The target was a DUF1987 domain-containing protein from Bacteroidota, or possibly one domain of it: MSDLKTSEKLVIEPTFTTPEIIFDPSNNRFFIGGNSYPENSLKFYSPVLAWLEQFVQRHTPRPEPLVLEVKLEYFNTSTAKVLLDLFRHFEALHEKGQPVQIRWVYLQEDTEMEDAGLDYQAAVKVPFELVPINDPEA

The starting design was a 79-residue helical minibinder: MTLAERYINSAETLSKIALRYFPGEEEEIREILFKFLLEVAKILKENGEYSEESRKKLKKAHDELEKALPELAKKLEKQ

In silico complex, binder last:
Amino acid sequence: MSDLKTSEKLVIEPTFTTPEIIFDPSNNRFFIGGNSYPENSLKFYSPVLAWLEQFVQRHTPRPEPLVLEVKLEYFNTSTAKVLLDLFRHFEALHEKGQPVQIRWVYLQEDTEMEDAGLDYQAAVKVPFELVPINDPEA
Amino acid sequence: MTLAERYINSAETLSKIALRYFPGEEEEIREILFKFLLEVAKILKENGEYSEESRKKLKKAHDELEKALPELAKKLEKQ
Repeated sequence: MSDLKTSEKLVIEPTFTTPEIIFDPSNNRFFIGGNSYPENSLKFYSPVLAWLEQFVQRHTPRPEPLVLEVKLEYFNTSTAKVLLDLFRHFEALHEKGQPVQIRWVYLQEDTEMEDAGLDYQAAVKVPFELVPINDPEA
Repeated sequence: MTLAERYINSAETLSKIALRYFPGEEEEIREILFKFLLEVAKILKENGEYSEESRKKLKKAHDELEKALPELAKKLEKQ
């Protein structure tokens, strides 16, 4: 299993309308960043959700926390629904015994992103940390 | 914050993102943003800030801006 490095990770390069996604279990890196307002959210996110479904199904819990970092500058309404579905997969990992944390990283002056983070924090059943930052490059 | 202010903030964020990806297209990106801002002003003048008519028209105007910026990207990728 440790030798399936290219088939075990999901890497999607960012575009103007779609985020960078790095789901790399071997390096314990789970990241969504950039912007998300695809023309067809189901088309863009279906393979991401499918990857997560298989990952949850096959994953053997380990003591190290699995931390999902979400660093979106902008997302539309269709993305908002998909993010909740995505977070549900990480809840499923937690229910299997995997320590899980979600980090919501946003510019501290962005009150709309902060409000969205608070809404997700109230809705998900895993540790969900709001992480305000001063510098988008951090 | 009013609904119009939320849409204006959103449009400004989308324009900043577009300028990062297409810095040579500043004039066209700012024209798209300016057209949206004029439409918002028109909607509020004609329908008032808190009406259901304004809510629907503001969403439609923002949807059109959200489409216009990716259409610019498609044009530039073919060049």

The site lay mostly on target loops, spanning P14 to T17, N35, Y37 to E39, E73, Y74, N76 and D110, with E112 in a helix. Every structure and binding outcome here was computed, and none was measured. The starting design, which served as the first lead, had no reliably predicted position on the target. All edits were to the binder.

## Step 1: A18L, R20K, K74D

A18L and R20K changed helix 1, and K74D reversed a charge in helix 3. The old residues had no assignable contacts. The variant ranked worse. It could not be placed reliably either, so no contact explained the drop.

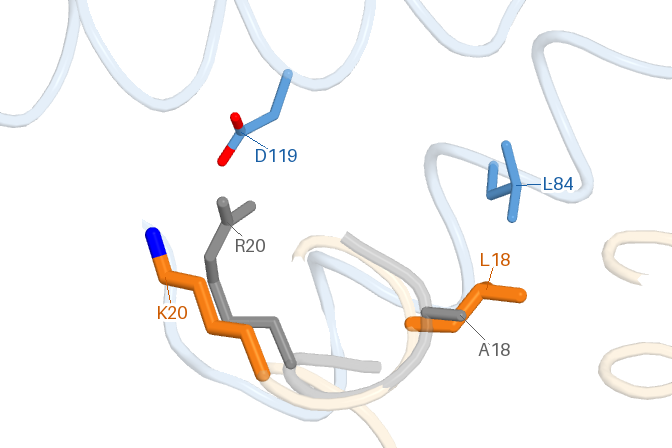
R20K and A18L near target L84 and D119 (blue), with the old side chains (gray) laid onto the pose of the new ones (orange). Throughout, dashed lines are the polar contacts of just the one model drawn; only those that persist from model to model count as bonds in the text.

## Step 2: S10L, L69Y

S10L in helix 1 and L69Y in helix 3 enlarged side chains whose partners were still unknown. Predicted binding was reduced. The binding position remained uncertain, as did the cause.

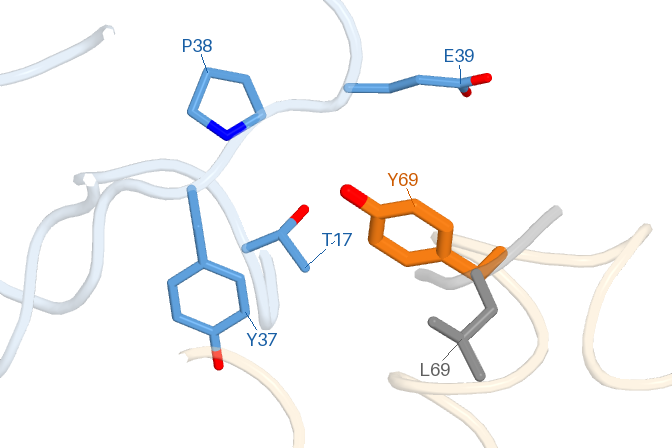
L69Y near target T17, Y37, P38 and E39, with the old binder overlaid on the new pose.

## Step 3: Y21D

Y21D exchanged a helix 1 aromatic ring, with no known partner, for a short acid. This too ranked worse and gave no dependable structure to interpret. The starting design remained the current lead.

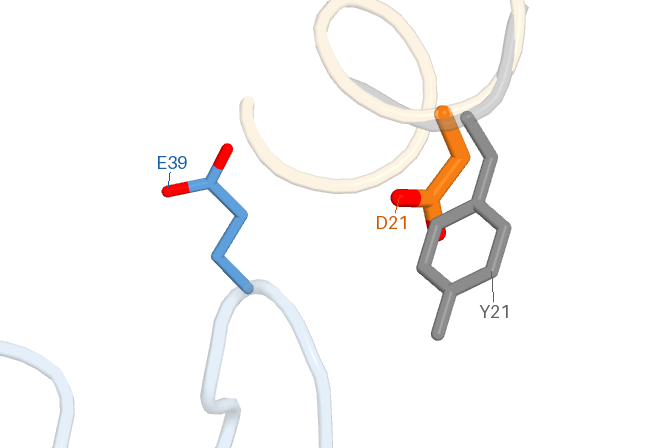
Y21D near target E39, with the old binder overlaid on the new pose.

## Step 4: N9Y, P70M

N9Y added a ring to helix 1, and P70M removed a proline from helix 3. Neither old residue had defined contacts. Predicted binding improved, and the variant became the current lead.

The binder now had a credible pose. Y9 hydrogen-bonded to target D110 and lay against both it and E112, while M70 touched target E39. Proline disrupts helical hydrogen bonding, so its removal may also have steadied helix 3. The two contributions could not be separated.

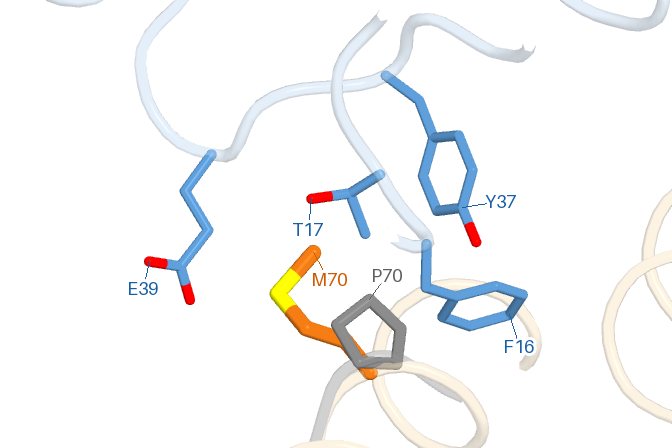
P70M with target F16, T17, Y37 and E39.

## Step 5: M1P, E12L, A73N

M1P altered the N-terminus, which grazed target E112. E12L replaced a helix 1 residue with no lasting contact, and A73N a helix 3 residue resting on target F16. The design ranked better, and all three edits were carried forward. The new residues had the same contacts as the old, leaving the gain unexplained.

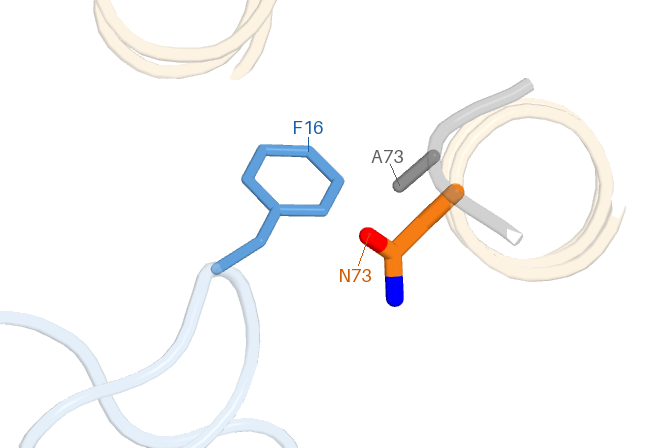
A73N beside target F16.

## Step 6: P1R, F22G, K74M

P1R changed the terminus near target E112, F22G removed a loop ring lying on target F16, and K74M neutralized the salt-bridge partner of target E39. Predicted binding fell sharply, and the pose became unreliable. Losing aromatic packing and a charge pair together was a plausible cause.

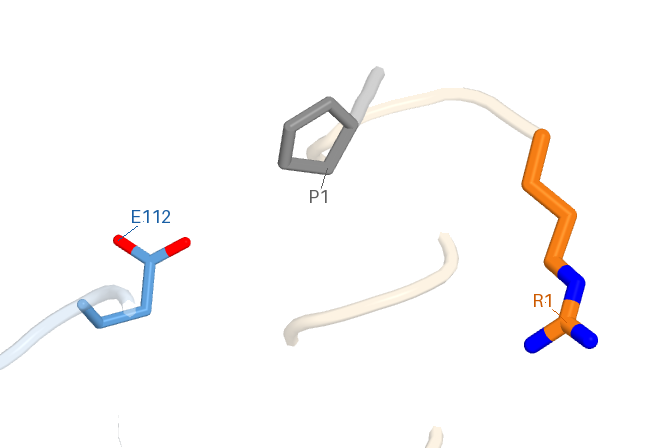
P1R near target E112, overlaid on the earlier pose.

## Step 7: I17N, A18Y

I17N and A18Y changed neighbors in helix 1. I17 had sat against target F16, N35 and E73, and A18 against the same F16. The variant ranked far worse, with no clear placement. Asparagine may have been too polar for that ring, or tyrosine too bulky for alanine's space.

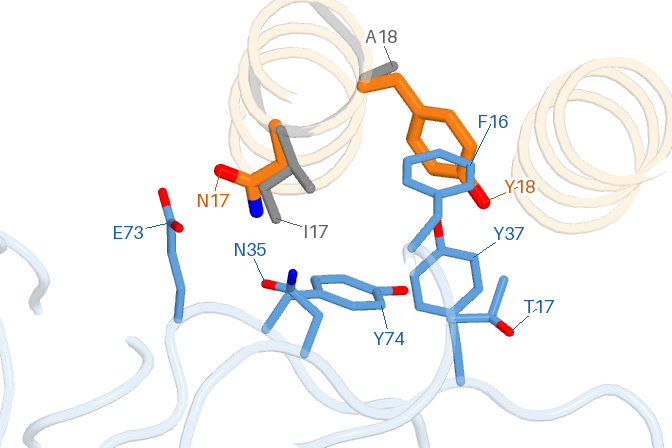
I17N and A18Y around target F16, N35, Y37 and E73, overlaid on the earlier pose.

## Step 8: E66Q

E66Q removed the charge from a helix 3 residue that leaned on target Y37 and hydrogen-bonded to target Y74. Predicted binding was reduced. Q66 kept the packing but lost the hydrogen bond. Because the side chains are nearly the same shape, the likely difference was that a carboxylate accepts hydrogen bonds more strongly than an amide.

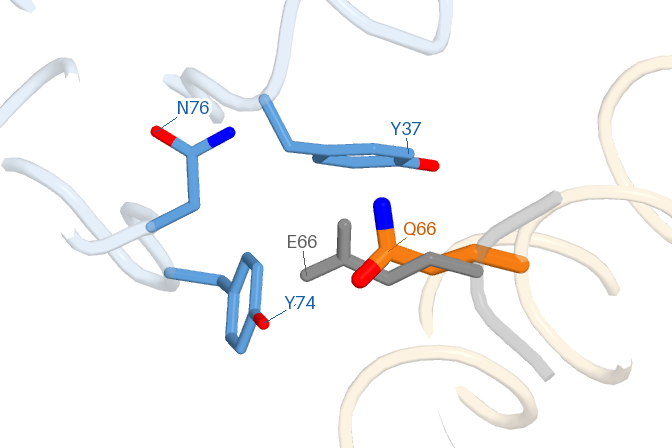
E66Q with target Y37, Y74 and N76.

## Step 9: R6G, K74Q

R6G and K74Q each removed a positive charge. R6, in helix 1, had lain along target E112 in a salt bridge, and K74 had paired with target E39. The result ranked worse. G6 and Q74 only brushed those glutamates, suggesting that at least one of the charge pairs mattered.

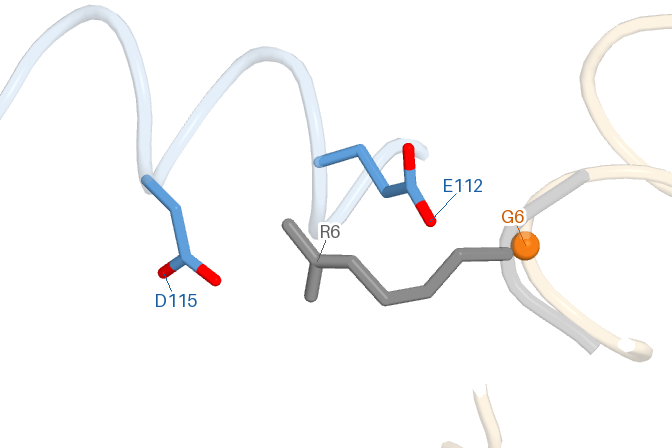
R6G near target E112 and D115.

## Step 10: R6Q, L69V

R6Q neutralized the partner of target E112, while L69V shortened a side chain touching target F16. Predicted binding declined.

Both new residues kept their packing, but the salt bridge disappeared. Elsewhere, binder Y21 lost its hold on target T15. New contacts, including binder I17 with target Y74 and binder E66 with target N76, apparently did not compensate.

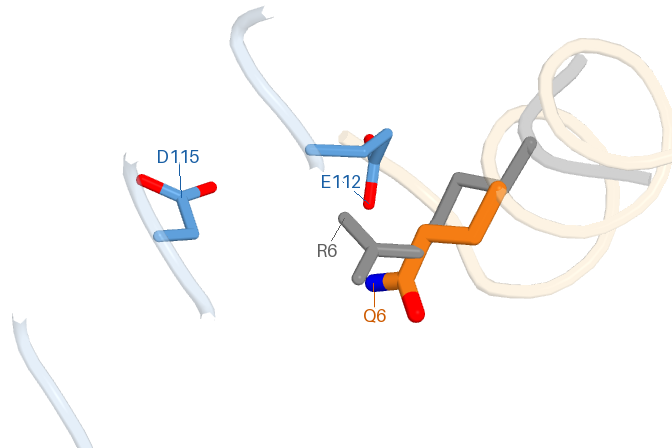
R6Q near target E112 and D115.

## Step 11: R6Q, F22Y

R6Q, at the salt bridge to target E112, was now paired with F22Y, which added a hydroxyl to a ring touching target F16. This combination ranked far worse. Both residues still met their partners, though the salt bridge was again absent. The steeper drop than in step 10 hinted that the hydroxyl fitted poorly, but F22Y was never tested alone.

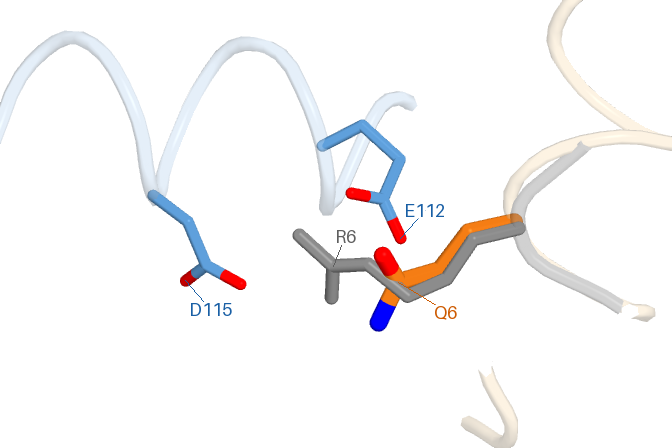
R6Q beside target E112 and D115.

## Step 12: Y21L

Y21L replaced a tyrosine that covered target T15 and F16 and hydrogen-bonded to the T15 backbone. Predicted binding was greatly reduced, and the binder could no longer be placed with confidence. Leucine is hydrophobic but has neither a flat ring nor a hydroxyl, so greasiness alone seemed insufficient here.

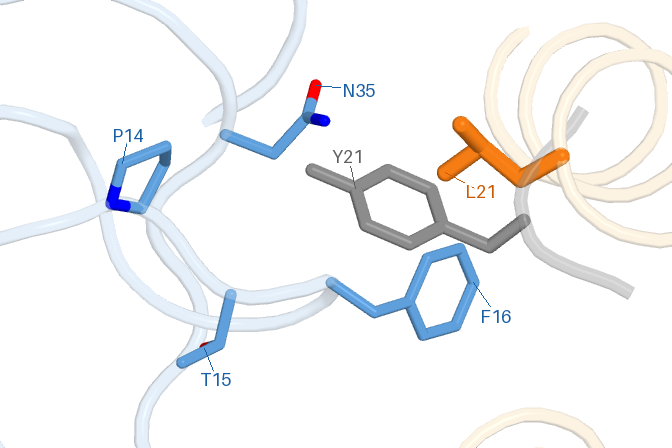
Y21L with target P14, T15, F16 and N35.

## Step 13: A18L, Y21R, L33F

A18L enlarged a residue touching target F16, Y21R replaced the tyrosine bonded to target T15, and L33F changed a helix 2 residue with no stable target contact. The design ranked much worse and lacked a trustworthy pose. Given step 12, losing Y21 could have been enough, though crowding by L18 was also possible.

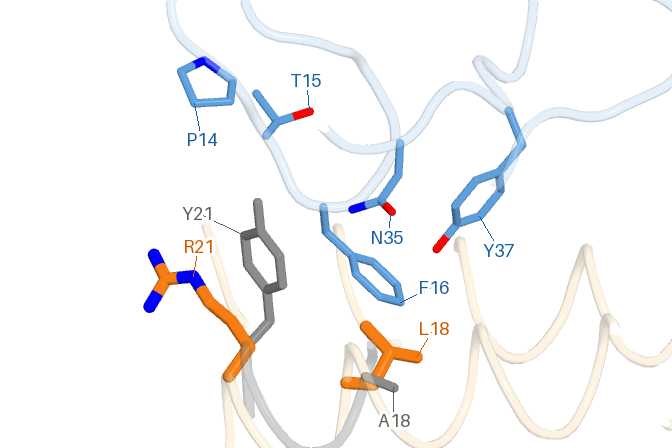
Y21R and A18L near target T15, F16 and Y37, overlaid on the earlier pose.

## Step 14: L19K

L19K put a charge on a helix 1 position that made no sustained target contact. Predicted binding was essentially unchanged, and the edit was not kept. K19 also stayed clear of the target, which probably explained the tolerance.

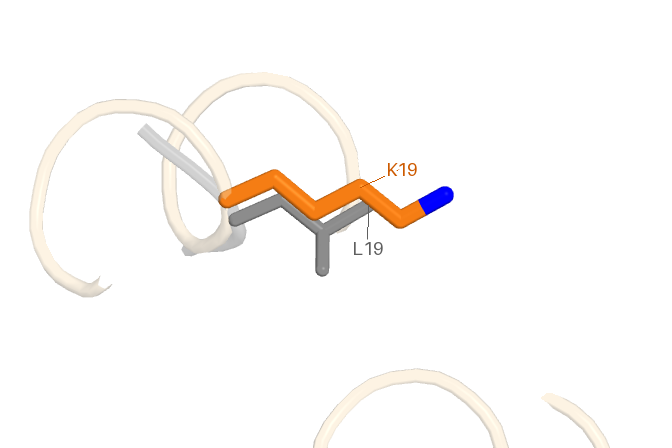
L19K, with no target residue close enough to draw.

## Step 15: Y21R, F22Q, N73H

Y21R, F22Q and N73H changed residues that all touched target F16, with Y21 also holding target T15. The ranking dropped steeply, and no convincing pose remained. Trading aromatic rings for flexible polar chains probably dismantled the enclosure around that phenylalanine. The effect of H73 was unclear.

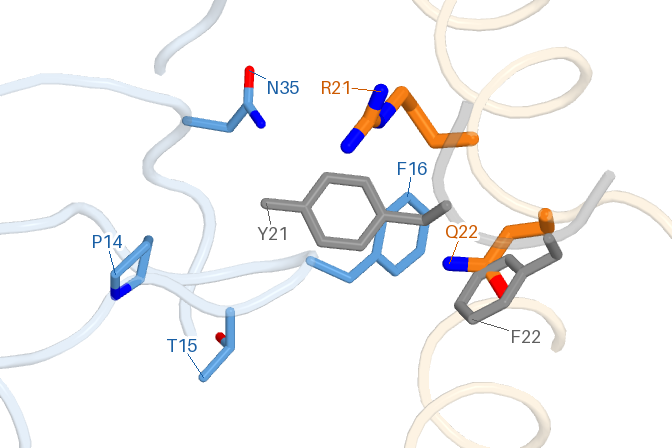
Y21R and F22Q near target P14, T15, F16 and N35, overlaid on the earlier pose.

## Step 16: R20Y, L69D

R20Y replaced the salt-bridge partner of target E73, and L69D put an acid where leucine had met target F16. Predicted binding suffered a large reduction, and the placement became uncertain. Either the missing charge pair or the cost of burying a carboxylate beside a nonpolar ring could have been responsible.

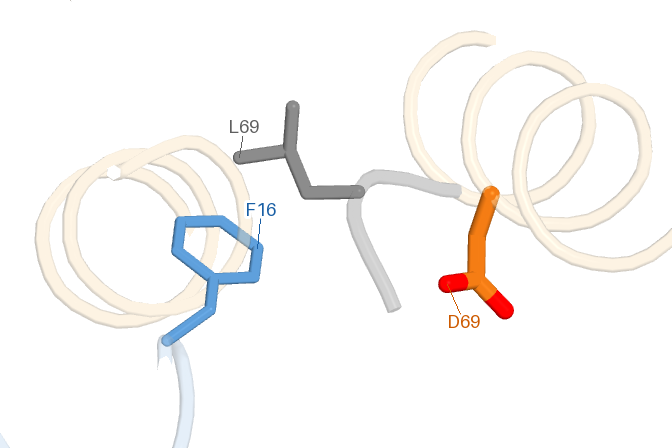
L69D beside target F16, overlaid on the earlier pose.

## Step 17: S10Y, F34D

S10Y enlarged a serine that only just reached target Y74, and F34D changed a helix 2 residue with no persistent target contact. The variant ranked better and became the current lead.

Y10 packed against target Y74 and E112 and hydrogen-bonded to the latter, while D34 stayed off the interface. A ring with a polar tip plausibly suited this mixed aromatic and acidic patch, although F34D may have contributed indirectly.

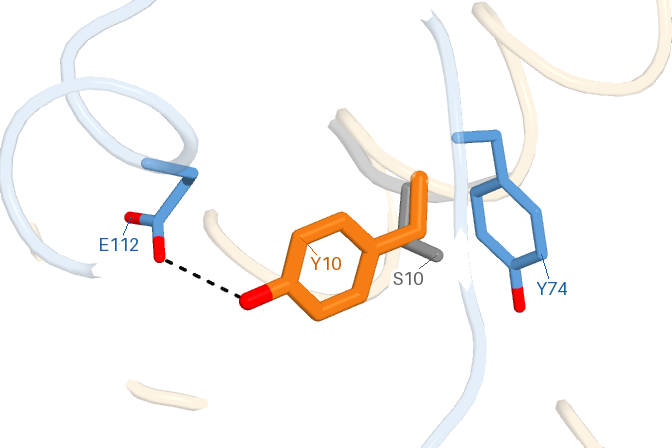
S10Y with target Y74 and E112.

## Step 18: F22M, E66Y

F22M replaced a ring lying on target F16 with a flexible chain, and E66Y replaced the acid that engaged target Y37 and Y74. Predicted binding was strongly reduced, leaving no well-defined pose. Methionine may have packed less well, and tyrosine may have been too large while also lacking the carboxylate.

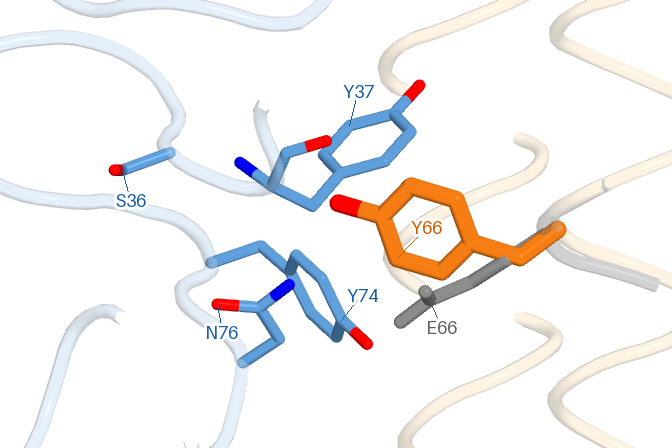
E66Y near target S36, Y37, Y74 and N76, overlaid on the earlier pose.

## Step 19: S15E

S15E added an acid to helix 1, where serine had made no consistent target contact. Predicted binding improved, and the edit was kept. E15 had no such contact either, so the interface offered no explanation. Glutamate's greater helix-forming tendency was one possibility.

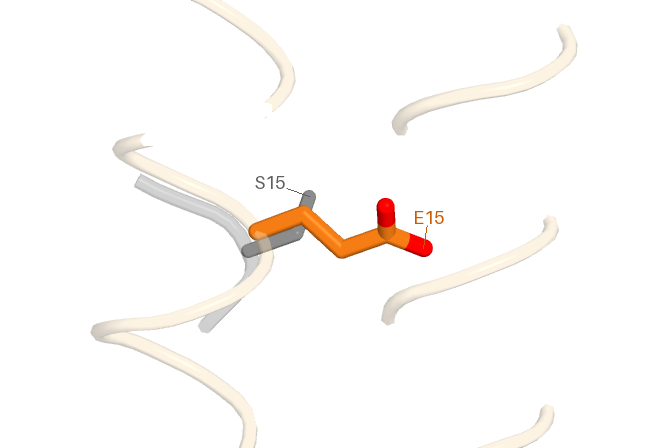
S15E, with no target residue close enough to draw.

## The final design

The design from step 19 was the best overall, ranking far better than the start and having a confidently predicted interface. It carried M1P, N9Y, S10Y, E12L, S15E, F34D, P70M and A73N.

Its sequence was: PTLAERYIYYALTLEKIALRYFPGEEEEIREILDKFLLEVAKILKENGEYSEESRKKLKKAHDELEKALMELNKKLEKQ

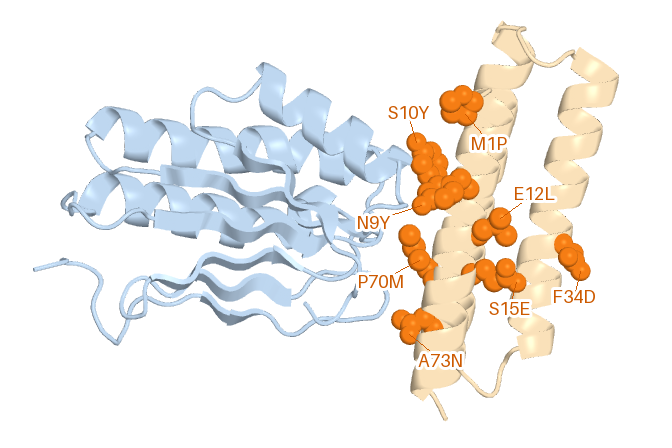
The final complex, with the target in pale blue, the binder in pale orange and side chains that differ from the start as orange spheres.

## What this target wants

The predictions favored a close, largely nonpolar enclosure around target F16, formed by binder I17, A18, Y21, F22, L69 and N73. The clearest preference was for tyrosine at 21, which also bonded to the target T15 backbone. Combined edits further suggested keeping phenylalanine at 22, a small residue at 18 and aliphatic chains at 17 and 69.

Around the target's acids, the models favored positive partners: binder R6 for target E112, binder R20 (alongside K16) for target E73, and binder K74 for target E39. Binder Y9 and Y10 added packing and hydrogen bonds at target D110, E112 and Y74. Near target Y37, the best design used methionine at 70 and glutamate at 66, whose carboxylate bonded to target Y74 and N76.

The predictions argued against replacing Y21, neutralizing E66, removing salt bridges, or adding charge or bulk around target F16. Binder positions off the interface, such as 12, 15, 19 and 34, appeared to leave more room for change.